Mutating an antibody Fv against an H-NS protein

The target is an H-NS histone family protein from Spiribacter: MDLSNYTIEQLDQIKKDIDKEIVNRKKENAKRAQQELKKVAESYGFNLADLVGGAPVRARKKAAAQFQNPNDASQTWSGRGRKPAWVKAWESAGRSIEDLRIA

The starting Fv, numbered sequentially along its heavy (H:) and light (L:) chains, is: VH: QVQLVQSGAEVKETGESLNISCKVSGNSLTNYEISWVRQMPGNGLEWMGRIFLATSMTNYRPSFQGHVTISADKSTSTAYLQWRSLKASDTAMYYCAREEEKQGPDGGEFVYIDIWGQGTMVTVSS VL: EIVMTQSPLTLPVTPGAPASISCRSSQSLLNDNGNNFLDWYLQKPGQSPQLLIYLASNRASGVPDRFSGSGSGTDFTLKISRVEAEDVGVYYCMQYKRFRDFGQGTRLEIK

The predicted pose of the binder on its target:
Amino acid sequence: MDLSNYTIEQLDQIKKDIDKEIVNRKKENAKRAQQELKKVAESYGFNLADLVGGAPVRARKKAAAQFQNPNDASQTWSGRGRKPAWVKAWESAGRSIEDLRIA
Amino acid sequence: QVQLVQSGAEVKETGESLNISCKVSGNSLTNYEISWVRQMPGNGLEWMGRIFLATSMTNYRPSFQGHVTISADKSTSTAYLQWRSLKASDTAMYYCAREEEKQGPDGGEFVYIDIWGQGTMVTVSS
Amino acid sequence: EIVMTQSPLTLPVTPGAPASISCRSSQSLLNDNGNNFLDWYLQKPGQSPQLLIYLASNRASGVPDRFSGSGSGTDFTLKISRVEAEDVGVYYCMQYKRFRDFGQGTRLEIK
Repeated sequence: MDLSNYTIEQLDQIKKDIDKEIVNRKKENAKRAQQELKKVAESYGFNLADLVGGAPVRARKKAAAQFQNPNDASQTWSGRGRKPAWVKAWESAGRSIEDLRIA
Repeated sequence: QVQLVQSGAEVKETGESLNISCKVSGNSLTNYEISWVRQMPGNGLEWMGRIFLATSMTNYRPSFQGHVTISADKSTSTAYLQWRSLKASDTAMYYCAREEEKQGPDGGEFVYIDIWGQGTMVTVSS
Repeated sequence: EIVMTQSPLTLPVTPGAPASISCRSSQSLLNDNGNNFLDWYLQKPGQSPQLLIYLASNRASGVPDRFSGSGSGTDFTLKISRVEAEDVGVYYCMQYKRFRDFGQGTRLEIK
């Protein structure tokens, strides 16, 4: 490919197009890798989510728990996203969310 | 009605261990916090820490962390404040206090500390 | 830890006169729901503390209407419209937005 035949503006556009194609190919490769991992896990009798925490290509990282229900230790919340019902109930009783923070 | 009954007065020497108790009687609820509050002679109130009876989740004021232990026995609805080694500066009145659910101004349910034990006087001589 | 500062520390009052106690916090006690996490307590001589006001402005059950609380954020006031002899004791504000911290106390005295 002879780059001397292009203007600076054309080179910038080609560079942007290349970057976009690389991103798209990385996304497609990650999807295929995830599908293969799922098949391997199932061949051993496991669900992929149980082995690796359900890691899709853009898997959400599980945020560390910052709050705990004082009435049920199995219920925790990272403080991000939608408030759980037990947090909303706590606040509606006139109590502070900071009482729920894991020290 | 819910009441907090604390163990009796204690006279101890420096370096001794101590465990004082706070028993909840008349209890229909097990899921409230119990706080411990210190009042040194001639001084104001000082929150020491709390425990939630349902899970034993505890929090301490940093100045008390490591010096006292707050614990509970859910089966007897009793909270405890414990020292492994008493200091003369531990001479104080100790209160336990519990949250109670009350109806708010808009008819909603609100929770606030409204129930106090009678206090346990602890005297530590050297 | 939230520092709670009361003033005055000693309040002599003529019977029947009004009284006012100030409480300031080092951090805002107001949450996103509009609640101010501040209580007022009275400790009468020889007794355990008793709740007077919760969430800055609400009287607890059985508290006479001569007691009122006001304020928001970092500045709070307890008012007694007409002081009676039974009101003698030490008044504490307490924050409960994050853990608990008491003010130093205000001793109300009848002069």

All structures and outcomes here are computed rather than measured, with each effect drawn from a comparison of predicted interfaces.

1. Problem: The starting Fv has no reliable placement on the target. What follows from M to R at position H:57, N to F at L:35 and K to R at L:97? Solution: Computed binding goes up sharply, making this the best design so far. H:R57 hydrogen-bonds to the target backbone at Q68 and D99 and rests against target P70. L:F35 covers target G94, and the L:R97 backbone bonds to target S96. Any of these may help anchor the Fv.

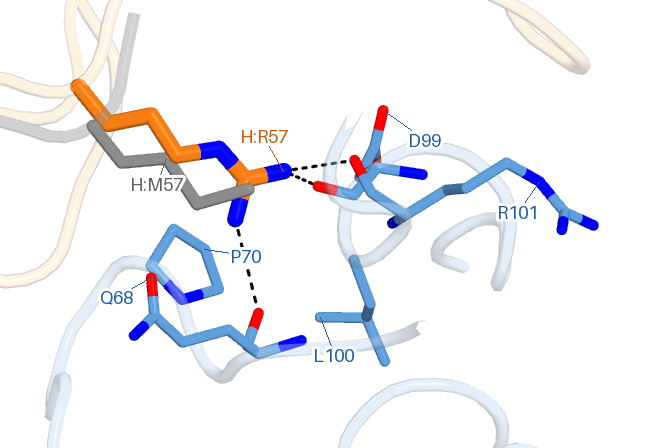
M to R at H:57, with the old side chain gray, the new one orange, and target residues including Q68, P70 and D99 blue. These views use one predicted model apiece and draw its polar contacts as dashes; only those that persist from model to model count as bonds in the text.

2. Problem: H:N31 contacts target N71, while H:R50 and L:R98 form salt bridges with target D99 and E98. What about N to L at position H:31, R to M at H:50 and R to T at L:98? Solution: The design is predicted to bind far more weakly and is dropped. It has no dependable placement, plausibly because neutral side chains cannot balance those neighbouring acids.

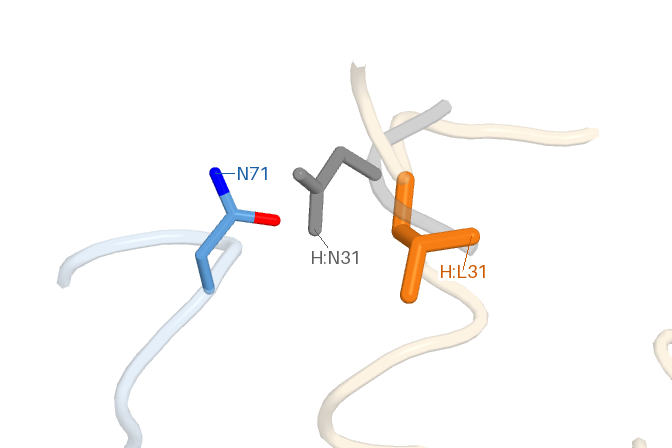
N to L at H:31, beside target N71.

3. Problem: H:T55 meets target P70 and N71, H:R57 bonds to the target backbone, and L:R98 pairs with target E98. How do T to L at position H:55, R to K at H:57 and R to Y at L:98 fare? Solution: They underperform badly in silico and are discarded. No convincing complex emerges. Lysine keeps the charge but lacks arginine's broad hydrogen-bonding group, though the other mutations could matter as much.

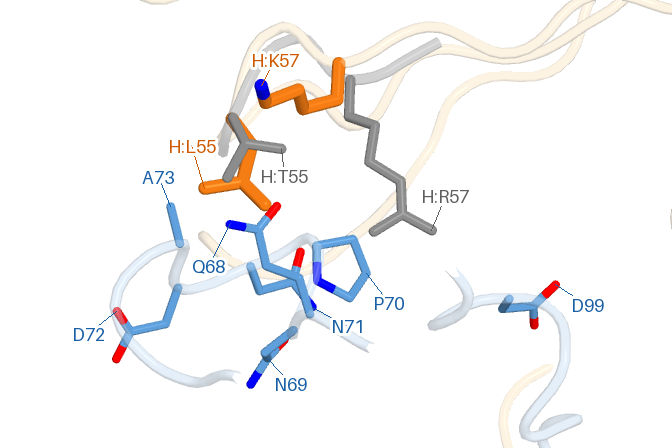
T to L at H:55 and R to K at H:57, overlaid on the earlier pose near target Q68, P70 and N71.

4. Problem: H:E109 grazes target S92 and A93, and H:F110 lies against target A93 and G94. What comes of E to T at position H:109 and F to L at H:110? Solution: The pair is predicted to be helpful and is carried forward. H:T109 makes the same faint contacts, and H:L110 keeps only target A93. The contacts do not explain the gain.

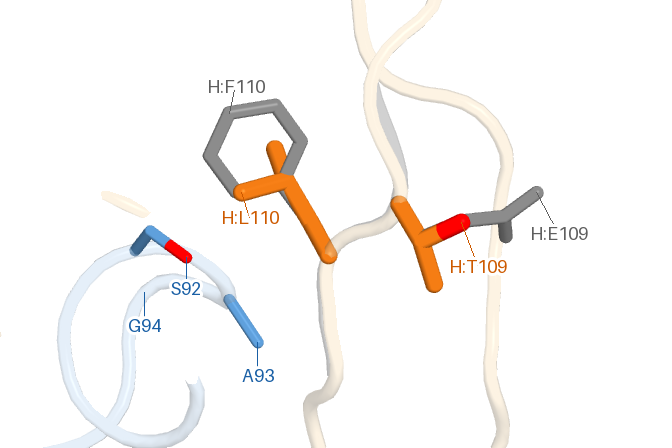
E to T at H:109 and F to L at H:110, with target S92, A93 and G94.

5. Problem: H:R57 now engages target Q68 and P70, H:E100 has no steady partner, and L:R98 pairs with target E98. What happens with R to F at position H:57, E to T at H:100 and R to S at L:98? Solution: Computed binding goes down steeply, so none is kept. H:F57 shifts to target L100 and I102, and L:S98 touches target E98 without a salt bridge. The new hydrophobic contact probably cannot repay the lost polar bonds.

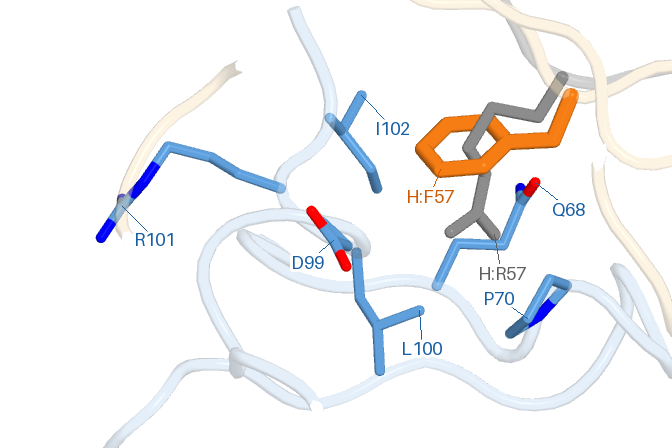
R to F at H:57, with the old binder overlaid on the new pose near target Q68, P70, L100 and I102.

6. Problem: L:F37 lies across target G94, R95 and S96, while L:L55 brushes target G94. What do F to Y at position L:37 and L to T at L:55 do? Solution: Computed binding stays about the same, and the best design so far stands. L:Y37 keeps the packing and adds a hydrogen bond to the target R95 backbone, while L:T55 loses contact. The new bond may merely replace one with water.

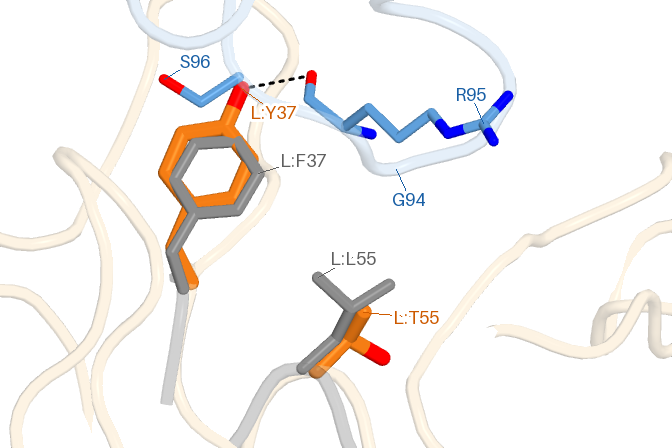
F to Y at L:37 and L to T at L:55, with target G94, R95 and S96.

7. Problem: H:F52 rests on target P70, H:Y32 skims target N71 and R95, and L:Y96 skims target G94 and S96. What about Y to N at position H:32, F to V at H:52 and Y to F at L:96? Solution: The set is predicted to be very harmful and is dropped. Its placement is uncertain. Aromatic rings stack well on proline, so losing H:F52 is a reasonable suspect.

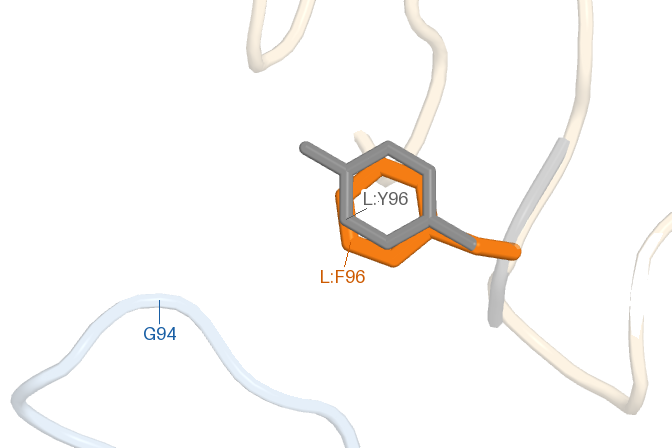
Y to F at L:96, overlaid on the earlier pose beside target G94.

8. Problem: H:V111 bonds backbone to backbone with target A93 and leans on target R95, while H:R57 and L:R98 hold target Q68 and E98. How do R to H at position H:57, V to D at H:111 and R to A at L:98 fare? Solution: The design underperforms severely in silico and is set aside. It finds no reliable position, perhaps because shorter side chains miss the arginines' partners and aspartate is costly to bury.

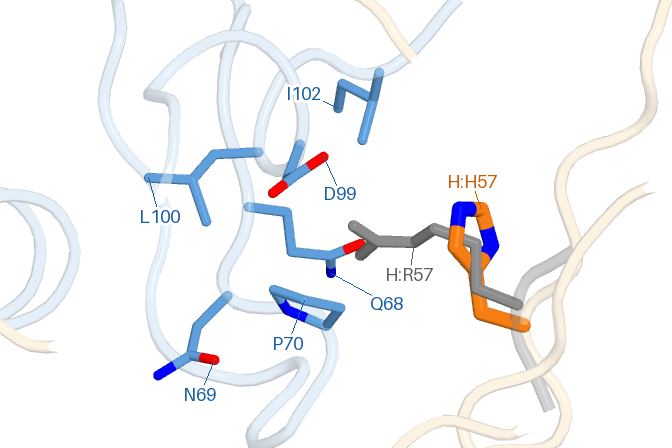
R to H at H:57, overlaid on the earlier pose near target Q68, P70 and D99.

9. Problem: H:Y32 skims target N71 and R95, and target G94 is covered by L:F35 and brushed by L:L55. What follows from Y to L at position H:32, F to V at L:35 and L to F at L:55? Solution: Computed binding goes down, and the mutations are not kept. H:L32 stays marginal, L:V35 loses target G94, and L:F55 takes it over. The relocated ring may be a poorer substitute, but L:R98 also loses its salt bridge.

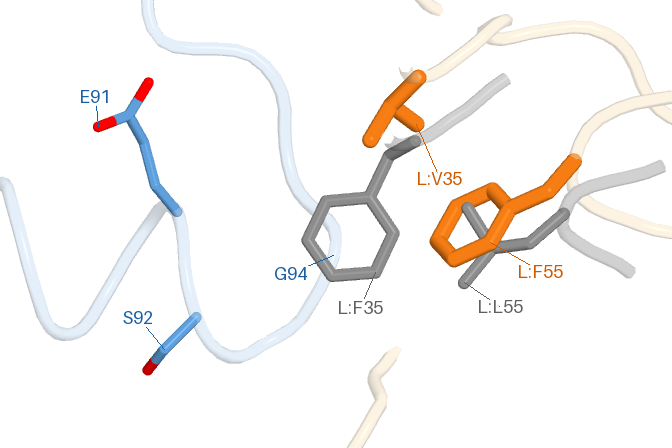
F to V at L:35 and L to F at L:55, with target E91, S92 and G94.

10. Problem: H:R50 pairs with target D99, H:V111 meets target A93 and R95, and L:F37 spans target G94 to S96. What about R to N at position H:50, V to I at H:111 and F to Y at L:37? Solution: This design is predicted to bind much more weakly and is discarded. H:I111 and L:Y37 preserve and extend their contacts, but H:N50 scarcely reaches target D99, and packing on target P70 and N71 thins. The missing salt bridge is the likeliest cause.

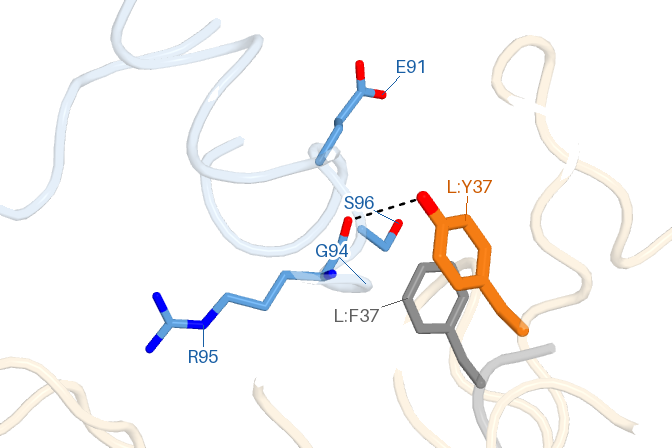
F to Y at L:37, with target G94, R95 and S96.

11. Problem: H:G108 and H:Y112 have no steady target partners, and L:Y96 only grazes target G94 and S96. What happens with G to T at position H:108, Y to A at H:112 and Y to R at L:96? Solution: The result outperforms the best design so far in silico and replaces it. L:R96 hydrogen-bonds to the target G94 backbone, H:R50 settles against target D99, and H:F52 reaches target W90. Arginine suits exposed backbone carbonyls, though the heavy-chain mutations may contribute by reshaping their loop.

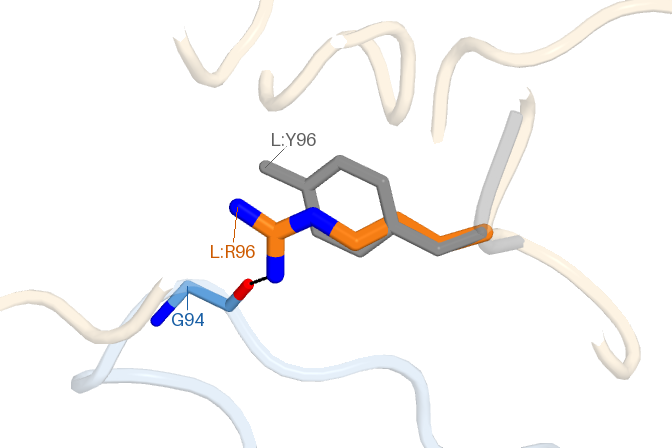
Y to R at L:96, beside target G94.

12. Problem: H:R50 holds target D99, H:F52 touches target P70 and W90, and H:L110 sits on target A93. What do R to N at position H:50, F to L at H:52 and L to F at H:110 do? Solution: Computed binding goes far down, and all are dropped. H:N50 loses target D99, H:L52 keeps only target P70, and H:F110 stays on target A93. Contacts with target N71 also fall away. As in design 10, the lost charge pair probably matters.

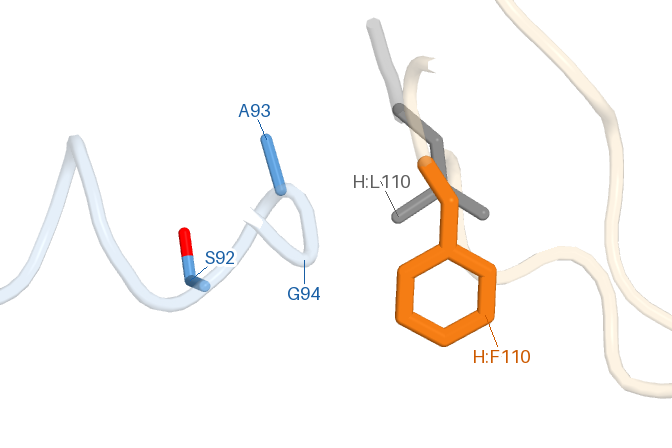
L to F at H:110, with target S92, A93 and G94.

13. Problem: H:F52 meets target P70 and W90, H:V111 meets target A93 and R95, and L:N33 just reaches target E91. What comes of F to L at position H:52, V to D at H:111 and N to R at L:33? Solution: Together they are predicted to be highly harmful and are rejected. No trustworthy complex appears. Any attraction to target E91 seems outweighed by disturbed packing, and both heavy-chain mutations also occur in earlier losing designs.

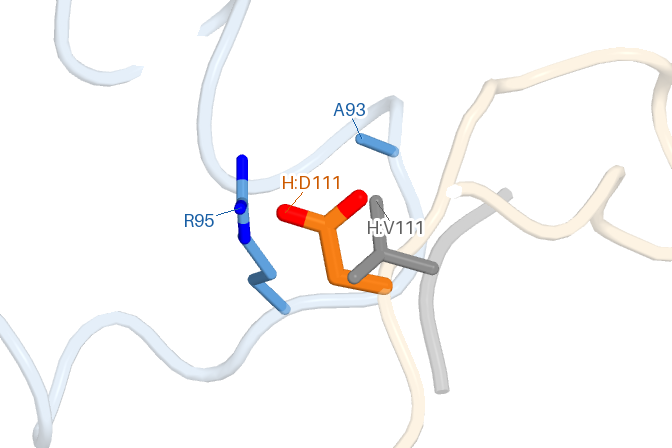
V to D at H:111, overlaid on the earlier pose near target A93 and R95.

14. Problem: H:T55 bonds to the target P70 backbone and touches target N71, H:Y32 skims target N71 and R95, and H:T109 grazes target S92 and A93. How do Y to H at position H:32, T to F at H:55 and T to N at H:109 fare? Solution: The design is predicted to bind more weakly and is not kept. H:H32 and H:N109 remain peripheral. H:F55 touches target P70 without the hydrogen bond, while H:N31 loses target N71 and H:F52 loses target P70, suggesting that the ring crowds this loop.

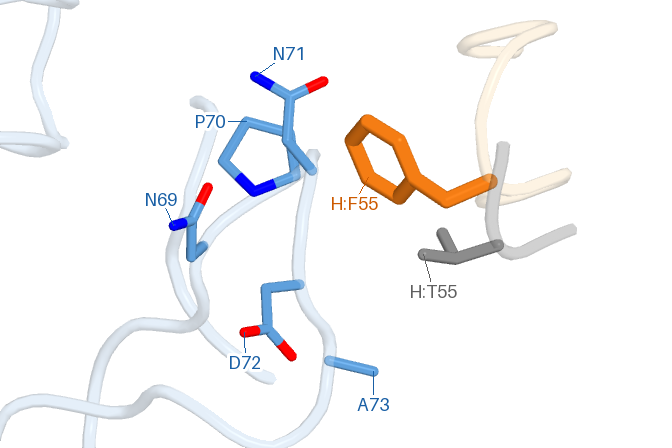
T to F at H:55, beside target N69 to A73.

15. Problem: H:T55 contacts target P70 and N71, H:L110 sits on target A93, and L:R96 bonds to target G94. What about T to A at position H:55, L to F at H:110 and R to S at L:96? Solution: They underperform in silico and are left behind. H:A55 bonds to target P70 through its backbone but loses target N71, H:F110 keeps target A93, and L:S96 only brushes target S96. Both shortened side chains may contribute to the loss.

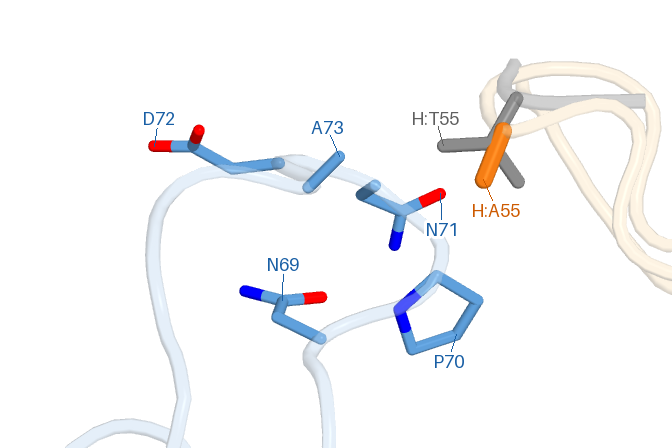
T to A at H:55, beside target N69 to A73.

16. Problem: L:L55 brushes target G94, and L:R100 forms a salt bridge with target D99. What follows from L to T at position L:55 and R to E at L:100? Solution: Computed binding goes down sharply, and neither is kept. The Fv has no settled placement. Since L:T55 belongs to a pair predicted to be harmless in design 6, the likelier cause is repulsion between the new glutamate and target D99.

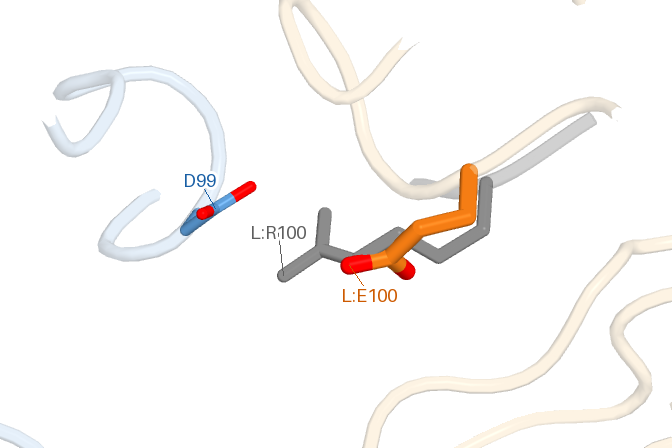
R to E at L:100, beside target D99.

The overall best is design 11, which also carries the mutations of designs 1 and 4. It is predicted to bind far more tightly than the start, with moderate confidence in its interface: VH: QVQLVQSGAEVKETGESLNISCKVSGNSLTNYEISWVRQMPGNGLEWMGRIFLATSRTNYRPSFQGHVTISADKSTSTAYLQWRSLKASDTAMYYCAREEEKQGPDGTTLVAIDIWGQGTMVTVSS VL: EIVMTQSPLTLPVTPGAPASISCRSSQSLLNDNGFNFLDWYLQKPGQSPQLLIYLASNRASGVPDRFSGSGSGTDFTLKISRVEAEDVGVYYCMQRRRFRDFGQGTRLEIK

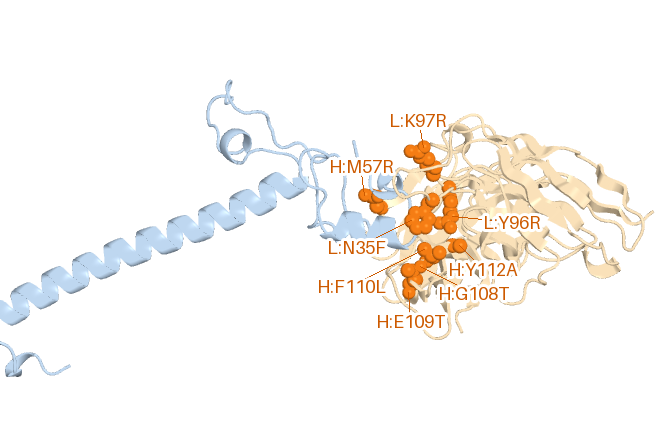
The whole final complex, with the target pale blue, the binder pale orange, and side chains that differ from the start as orange spheres.

The predictions favor a binder that answers this target's acids with positive charge: arginines at H:50 and L:100 for target D99, and at L:98 for target E98. They also favor long hydrogen-bond donors facing the target backbone, with H:R57 at target Q68 and D99 and L:R96 at target G94. Aromatic rings suit H:52, against target P70 and W90, and L:35 and L:37, over the target's G94 to S96 loop. Compact polar H:N31 and H:T55 fit the target's P70 and N71 loop, while aliphatic H:L110 and H:V111 meet target A93 and R95.

The predictions disfavor removing the salt-bridging arginines, replacing H:R57, shrinking H:F52, adding bulk at H:55, and placing acids at L:100 or H:111. Because every design changes several residues at once, each preference is an inference.